The target is a protein containing an immunity protein 52 domain, and its binder is a 64-residue minibinder.

Target sequence: MAFYFVEPEVAGGLGKHTVLDSSVYPPNVTQLHYRIINWLGDALLESFPALIITREAADALQAMGASGMAYRTVEITVSDSFQEIYPDKALPEFLWLCVPGVAGKDDLGIADDSRLVVSERALKRLKAFGLNHAIIEPYPGST

Starting binder sequence: MKIYYTAEEYEKIKNATQDPPLRSIIYAHEIDKNGNYFIDVEEYAIQQEDLDPFLDFIKNVLKQ

Backbone model:
């Protein structure tokens, strides 16, 4: 089964309510706040080391039996500039996507260089919900 | 604290950034209603140990 590096859209940053431990690398996040400044519409977003995903896309991954993910709550806020530029832009519900899976084995995993690795089948499913601004490259470490 | 950049400066910073932590911070820059690029550092979970290297990186990139 083929696997791919996926570097999702960065629509914002780790907001000030995020709790993280920077004594390890990548930092260990225990509470996630994602502050949106510009969203181009992808279902899967990043702000290192965190990933967030729309509930709709998360439900689809679970329905197909994808492996290697867990979901937690995330606090979402928007910047003043986002509100001013896009006053009528509705945001979907997002979840914090945690990825305990093994890269190149589970459908979702984290590579040694901290990039997300996604199976071909999971990637195809995510694209149906929007993955137009991600960097996608073949992952050579598949089995 | 807001840190401001011209569009030219922002492009230099963006093009020089490759590390995932720095790249995520760089991509969190906003544009105000006057077209100025900025990051409002106080709105993000940026530790002092990460902020100082970030500021040094910016100074070095913009010195070129």
């Amino acid at each position: 089964m083929a696997f791919y590096f996926v570097e999702p859209e960065v629509a914002g940053g780790l907001g000030k309510h995020t709790v993280l431990d920077s004594s390890v690398y990548p930092p260990n996040v225990t509470q996630l706040h994602y502050r949106i400044i510009n969203w181009l519409g992808d279902a899967l977003l990043e702000s290192f080391p965190a990933l967030i995903i729309t509930r709709e896309a998360a439900d689809a991954l679970q329905a197909m039996g994808a492996s290697g993910m867990a979901y937690r709550t995330v606090e979402i806020t928007v910047s003043d500039s986002f509100q001013e530029i896009y006053p009528d832009k509705a945001l979907p519900e997002f979840l914090w996507l945690c990825v305990p899976g093994v890269a190149g084995k589970d459908d979702l995993g984290i590579a040694d260089d901290s990039r997300l690795v996604v199976s071909e089948r999971a990637l195809k499913r995510l694209k149906a919900f929007g993955l137009n601004h991600a960097i996608i490259e073949p992952y050579p470490g598949s089995t | 604290m807001k840190i401001y950049y011209t569009a030219e400066e922002y492009e230099k910073i963006k093009n020089a950034t490759q590390d995932p932590p720095l790249r995520s911070i760089i991509y969190a820059h906003e544009i105000d209603k006057n077209g100025n690029y900025f990051i409002d550092v106080e709105e993000y979970a940026i530790q002092q140990e990460d902020l100082d290297p970030f500021l040094d990186f910016i100074k070095n990139v913009l010195k070129q």

The site on the target combines the positive side chains of K16 and R35, the hydroxyls of S79 and S81, accessible loop backbone around L14, and nonpolar surface at V10, I37 and F48. All structures and binding effects here are computed rather than measured, and may not hold in an experiment.

Every replacement is in the binder. Each mutant is made from the current lead, the best design so far, and its replacements carry forward only if it takes over that role.

Does P to R at position 53 give a binder at least as good as the starting design?

Result: Yes, it is predicted to bind far better, and it becomes the current lead. Position 53 lies in the binder's third helix, where neither proline nor arginine keeps a steady contact with the target, and binder R23 even loses its salt bridge to target E7. The contacts do not explain the gain. Proline lacks the backbone NH that helices use for hydrogen bonding, so removing it may stabilize the fold.

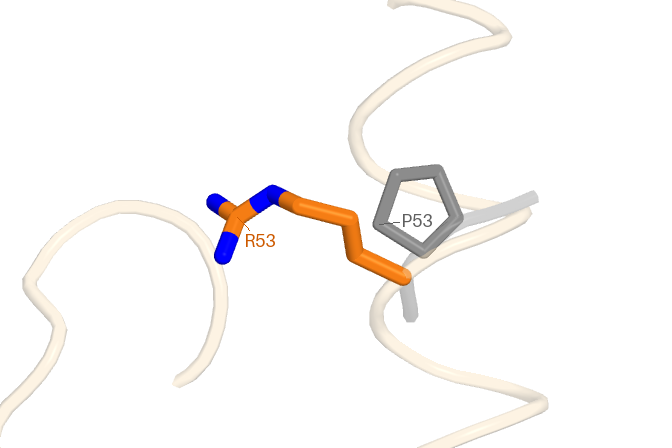
P to R at position 53, with the old side chain gray and the new one orange; target residues, blue in these close-ups, are too distant to appear. Only one of the repeated predictions is pictured each time, with dashes for its possible hydrogen bonds; only those that persist from model to model count as bonds in the text.

Is the mutant with E to L at position 30 worth pursuing for binding?

Result: No, its predicted binding is far worse. From the binder's second strand, E30 forms a salt bridge with target R35, hydrogen bonds to S79 and S81, and rests against I37. Leucine keeps only the I37 contact, which suggests that nonpolar packing cannot stand in for the polar network.

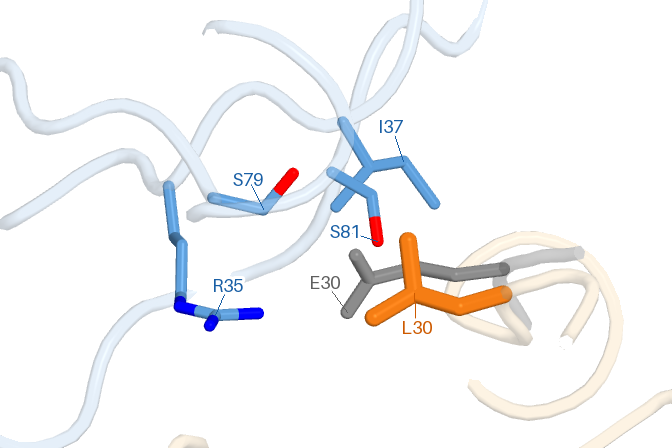
E to L at position 30, with target R35, I37, S79 and S81.

Are S to L at position 24 and A to S at position 45 together a help, a hindrance, or neither?

Result: A large hindrance, as modelled. In the second helix, S24 only grazes target S47 and F48. Leucine settles against F48, while binder P20 and P21 lose their hold on it. In the loop, S45 keeps alanine's backbone hydrogen bond to target L14 and trades packing against T18 for a hydrogen bond to its backbone. Leucine may crowd out the prolines, but neither replacement is tested alone.

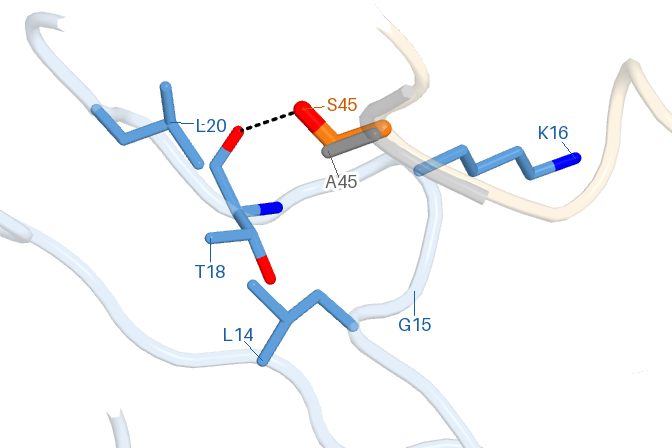
A to S at position 45, with target L14, G15, K16, T18 and L20.

Does P to A at position 21, with E to F at position 43, improve binding?

Result: No, it is predicted to make binding worse. Alanine in the second helix still touches target F48. In the loop, F43 retains the backbone hydrogen bond to target K16 and the packing against R35, but lacks glutamate's salt bridges to both. The lost charge is a plausible cause, though the two effects cannot be separated.

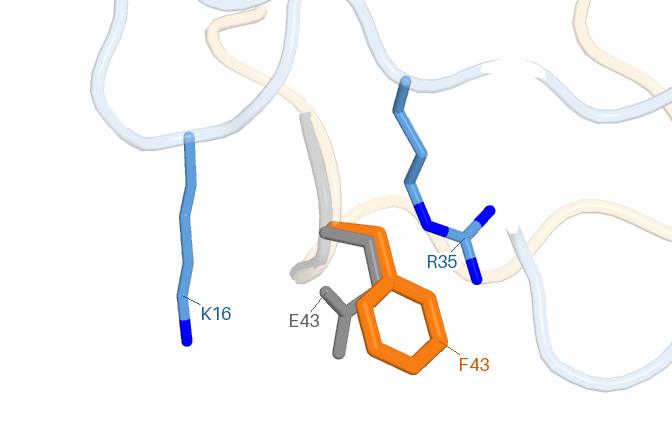
E to F at position 43, with target K16 and R35.

Does K to E at position 33 enhance binding?

Result: No, it reduces predicted binding. This loop lysine brushes target E84, whereas glutamate makes no lasting contact. Placing a negative charge near another may turn a faint attraction into repulsion.

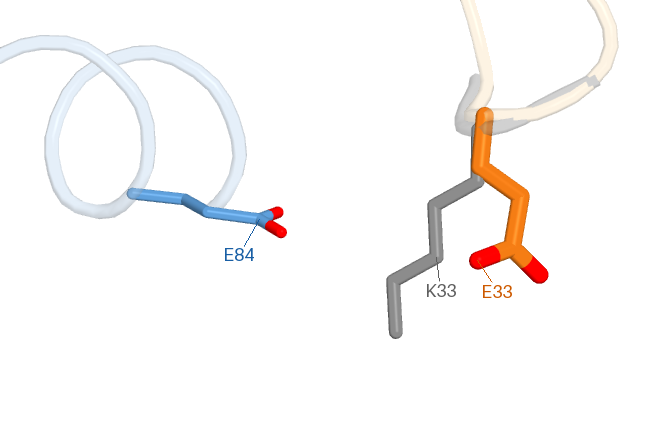
K to E at position 33, with target E84.

Does the mutant with E to D at both positions 30 and 42 at least match the current lead?

Result: No, it falls far short in the prediction. In the current lead, E30 engages target R35, I37, S79 and S81, while loop residue E42 scarcely reaches K16. The mutant cannot be placed reliably on the target, so its contacts are unknown. Aspartate keeps the charge but is one carbon shorter, so reach may be the problem.

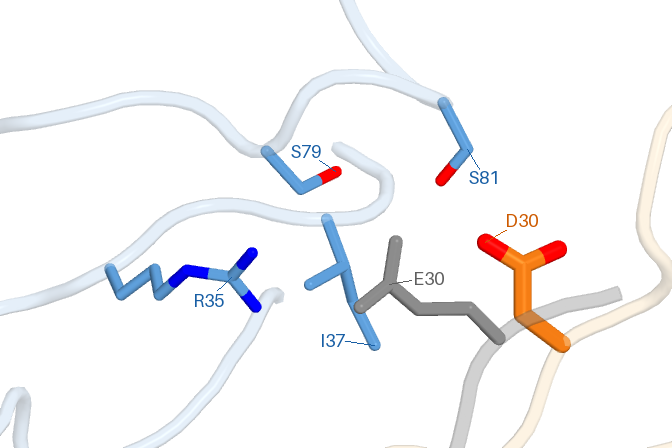
E to D at position 30, overlaid on the earlier pose, with target R35, I37, S79 and S81.

Is E to Q at position 30 worth pursuing?

Result: No, this mutant is expected to bind far worse. Glutamine hydrogen bonds to target R35 and S81 and lies against I37, S79 and S81, but the salt bridge and the S79 hydrogen bond disappear. Binder Q47 also leaves target S22. Since glutamine is nearly the same size as glutamate, the negative charge appears to matter.

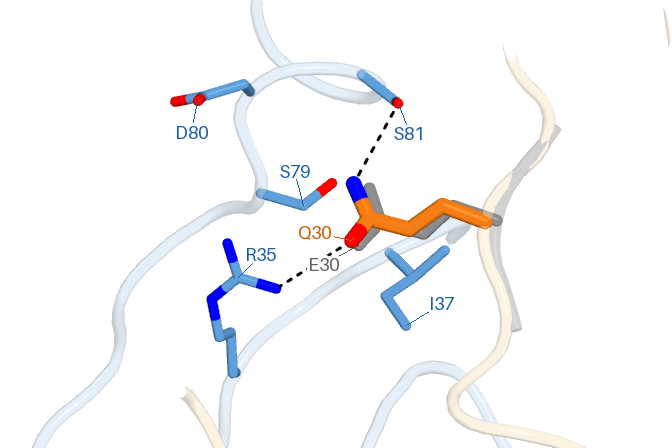
E to Q at position 30, with target R35, I37, S79, D80 and S81.

What is the verdict on A to G at position 28: a help, a hindrance, or neither?

Result: A large predicted hindrance. Both residues only skim target I37, so the contacts offer no explanation. Glycine's flexibility may loosen the second helix, which presents several interface residues.

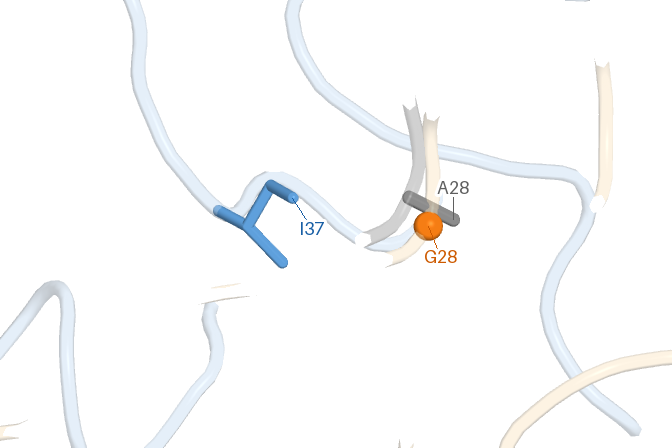
A to G at position 28, with target I37.

Does Y to E at position 44 improve binding?

Result: No, computed binding is far worse. The loop tyrosine lies against target G13, L14 and R35 and hydrogen bonds to R35, whereas glutamate merely grazes L20. The binder shifts: E43 loses its backbone hydrogen bond and salt bridge to target K16, and E30 its bond to target S79. Binder R23 gains contacts with target P8, E46 and I135, apparently without compensating. The ring probably helps seat the whole loop.

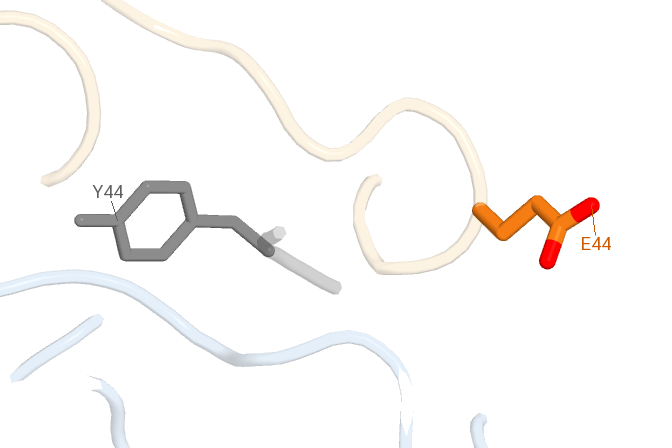
Y to E at position 44, with the old binder overlaid on the new pose and no target residue near enough to draw.

Does E to A at position 30 enhance binding?

Result: No, it greatly reduces modelled binding. Alanine has only marginal contact with target I37 and S81. A methyl group cannot supply glutamate's salt bridge to R35 or its hydrogen bonds to the serines, which likely accounts for the drop.

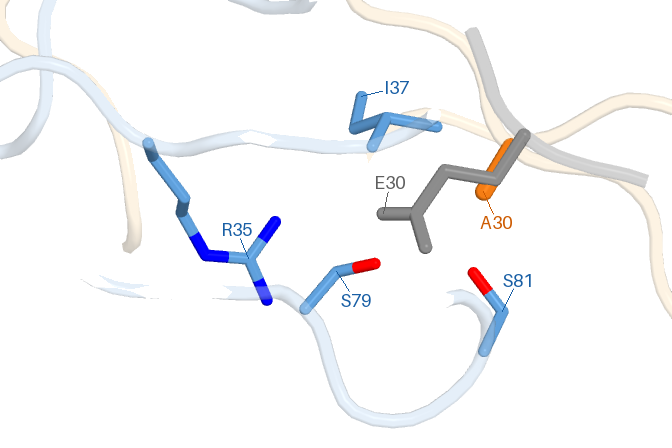
E to A at position 30, with target R35, I37, S79 and S81.

Does S to Y at position 24 clear the bar set by the current lead?

Result: No, its predicted binding falls short. Where serine lightly touches target S47 and F48, tyrosine reaches L14. Binder P20, R23 and Y27 gain contacts with target Y25, F48 and E46, respectively, but binder P21 leaves F48 and binder Q47 leaves S22. The bulky ring seems to rearrange its surroundings at a net cost.

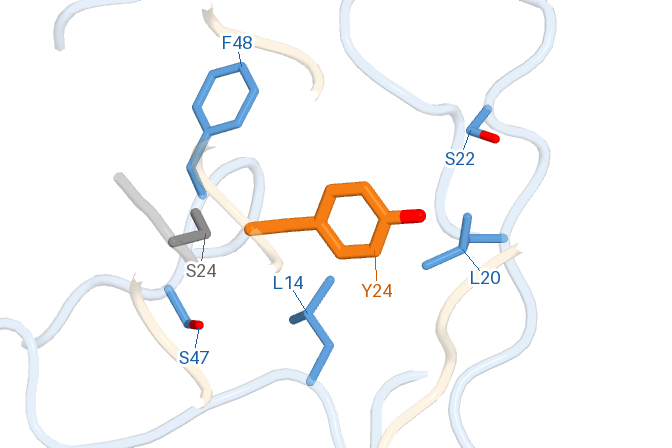
S to Y at position 24, with target L14, L20, S22, S47 and F48.

Is P to I at position 20 worth pursuing for binding?

Result: No, it is predicted to bind worse. Isoleucine meets target F48 from the second helix, as proline does, but neighboring binder P21 loses contact with that ring. The branched side chain may keep the pair from sharing it.

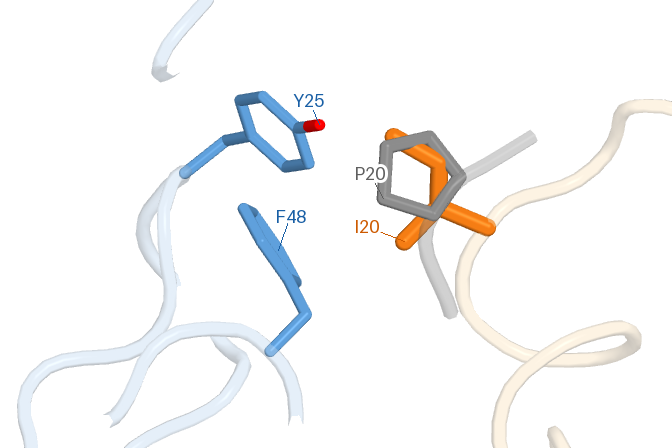
P to I at position 20, with target Y25 and F48.

Is E to D at position 30, on its own, a help, a hindrance, or neither?

Result: A large hindrance in the prediction. No dependable bound arrangement emerges, so the fate of glutamate's contacts with target R35, I37, S79 and S81 is unknown. This replacement is damaging even without the change at position 42, suggesting that length matters as well as charge.

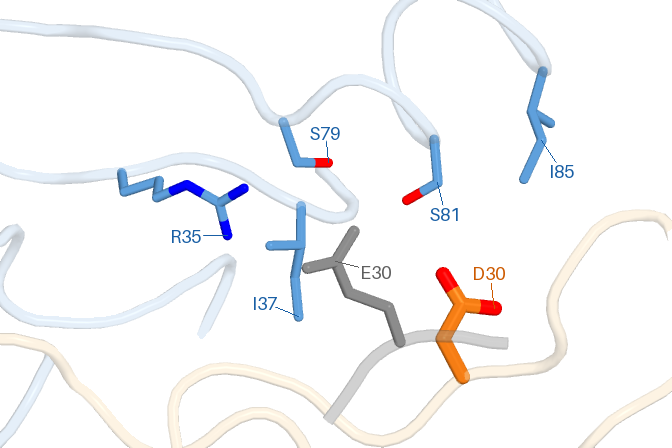
E to D at position 30, overlaid on the earlier pose, with target R35, I37, S79, S81 and I85.

Does H to L at position 29 improve binding?

Result: Yes, predicted binding improves, and L29 joins R53 in the current lead. Histidine and leucine both make only glancing contact with target I37 from this loop position, leaving the gain unexplained by contacts. Leucine might help settle the backbone next to binder E30.

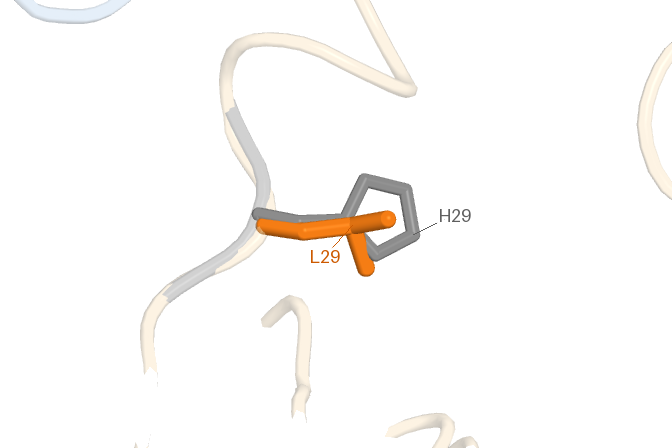
H to L at position 29, with no target residue near enough to draw.

Do Y to M at position 27 and Y to G at position 44 together enhance binding?

Result: No, they sharply reduce computed binding. Methionine preserves the second helix's contact with target V10. Glycine gives up tyrosine's packing against target G13 and R35 and its hydrogen bond to R35, and only skims L14, G15 and K16. Binder E30 loses its bond to target S79, although binder R23 gains a salt bridge to target E46 and binder S24 engages target S47 and F48. The earlier mutant at position 44 makes the missing ring the likelier cause, without proving it.

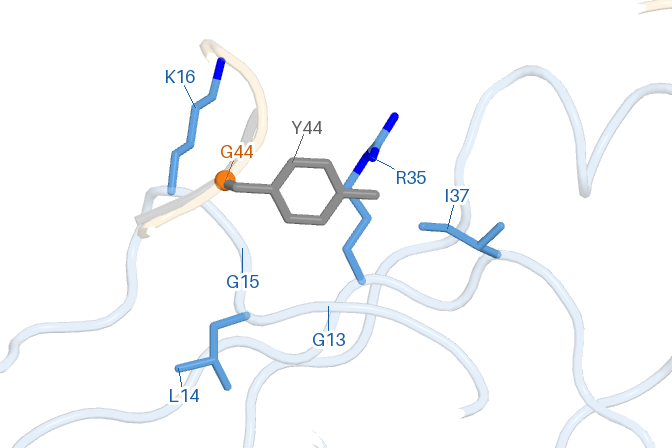
Y to G at position 44, with target G13, L14, G15, K16, R35 and I37.

Is the mutant with A to V at position 28 at least as good as the current lead?

Result: No, it is predicted to fall far short. Alanine hardly touches target I37, and the valine mutant has no trustworthy placement from which to read contacts. Both valine and glycine favor helices less than alanine does, which could explain why larger and smaller residues alike fare poorly.

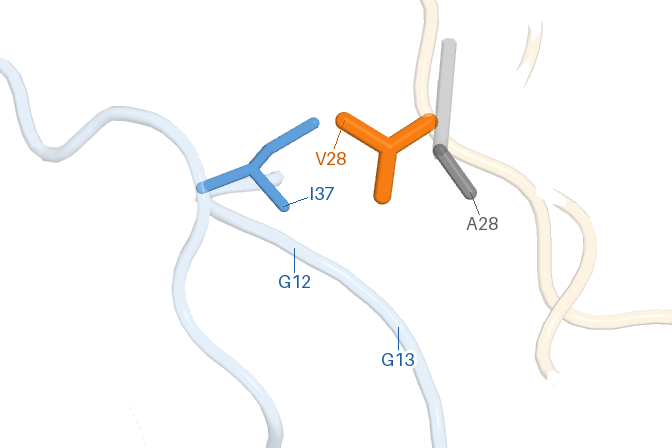
A to V at position 28, overlaid on the earlier pose, with target G12, G13 and I37.

Is S to M at position 24 worth pursuing?

Result: No, it binds worse in the model. Serine just brushes target F48, while methionine presses against V10, S47 and F48. The added contacts do not explain the decline, but alongside the leucine and tyrosine mutants, the result suggests that a small residue fits best here.

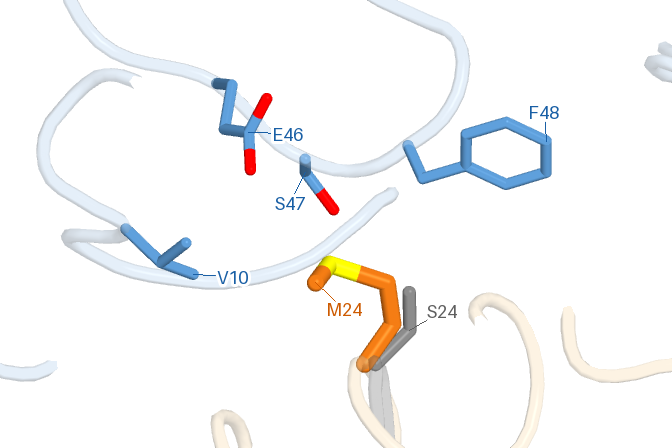
S to M at position 24, with target V10, E46, S47 and F48.

Are P to I at position 21 and Y to Q at position 27 together a help, a hindrance, or neither?

Result: A predicted help, and both enter the current lead. Proline at this stage only grazes target Y25 and F48, whereas isoleucine nestles against both rings. Glutamine maintains tyrosine's contact with target V10. Fuller nonpolar packing is a reasonable explanation, but the credit belongs to the pair.

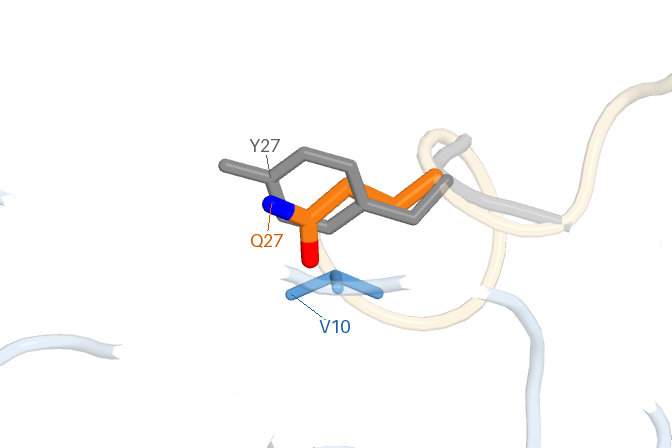
Y to Q at position 27, with target V10.

Does E to W at position 43, with A to L at position 45, improve binding?

Result: No, it makes predicted binding worse. The backbone hydrogen bonds to target K16 and L14 survive. Tryptophan lies against K16 and R35 but forfeits the salt bridges, while leucine keeps the contact with target T18 and adds L20. Binder I21 also loses target Y25. As with phenylalanine at position 43, lost charge may be responsible, though neither replacement is isolated.

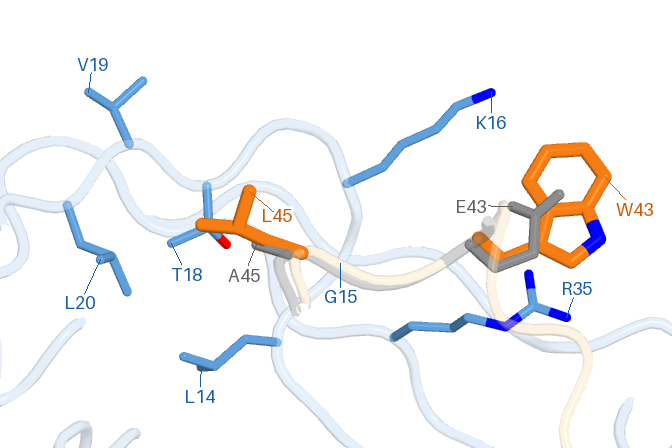
A to L at position 45 and E to W at position 43, with target residues including L14, K16, T18, L20 and R35.

The best design overall carries P to I at position 21, Y to Q at position 27, H to L at position 29 and P to R at position 53. It is predicted to bind far better than the start, and its interface is modelled with confidence.

Final binder sequence: MKIYYTAEEYEKIKNATQDPILRSIIQALEIDKNGNYFIDVEEYAIQQEDLDRFLDFIKNVLKQ

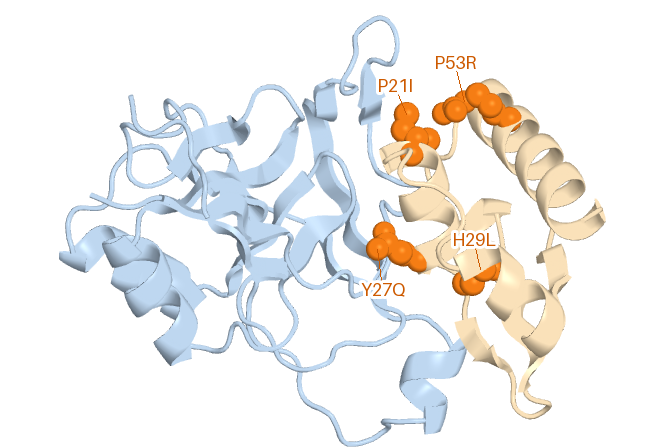
The final complex, with the target pale blue, the binder pale orange and side chains that differ from the start as orange spheres.

The predictions most clearly favor glutamate at binder position 30, with the charge and reach to engage target R35, S79 and S81. In the binder's loop, they favor tyrosine at 44 against target G13 and R35, flanked by backbone hydrogen bonds from 43 and 45 to target K16 and L14. Glutamate at 43 and alanine at 45 look preferable, on the evidence of paired replacements.

Along the binder's second helix, they favor proline at 20 against target F48, and the combination of isoleucine at 21, against target Y25 and F48, with glutamine at 27, against V10. Binder positions with little or no contact matter too: alanine at 28, leucine at 29, lysine at 33 and arginine at 53 are each preferred to the alternatives tried. The predictions argue against shortening or neutralizing E30, removing the ring at 44, putting glycine or valine at 28, and adding bulk at 24, even when that bulk makes new contacts.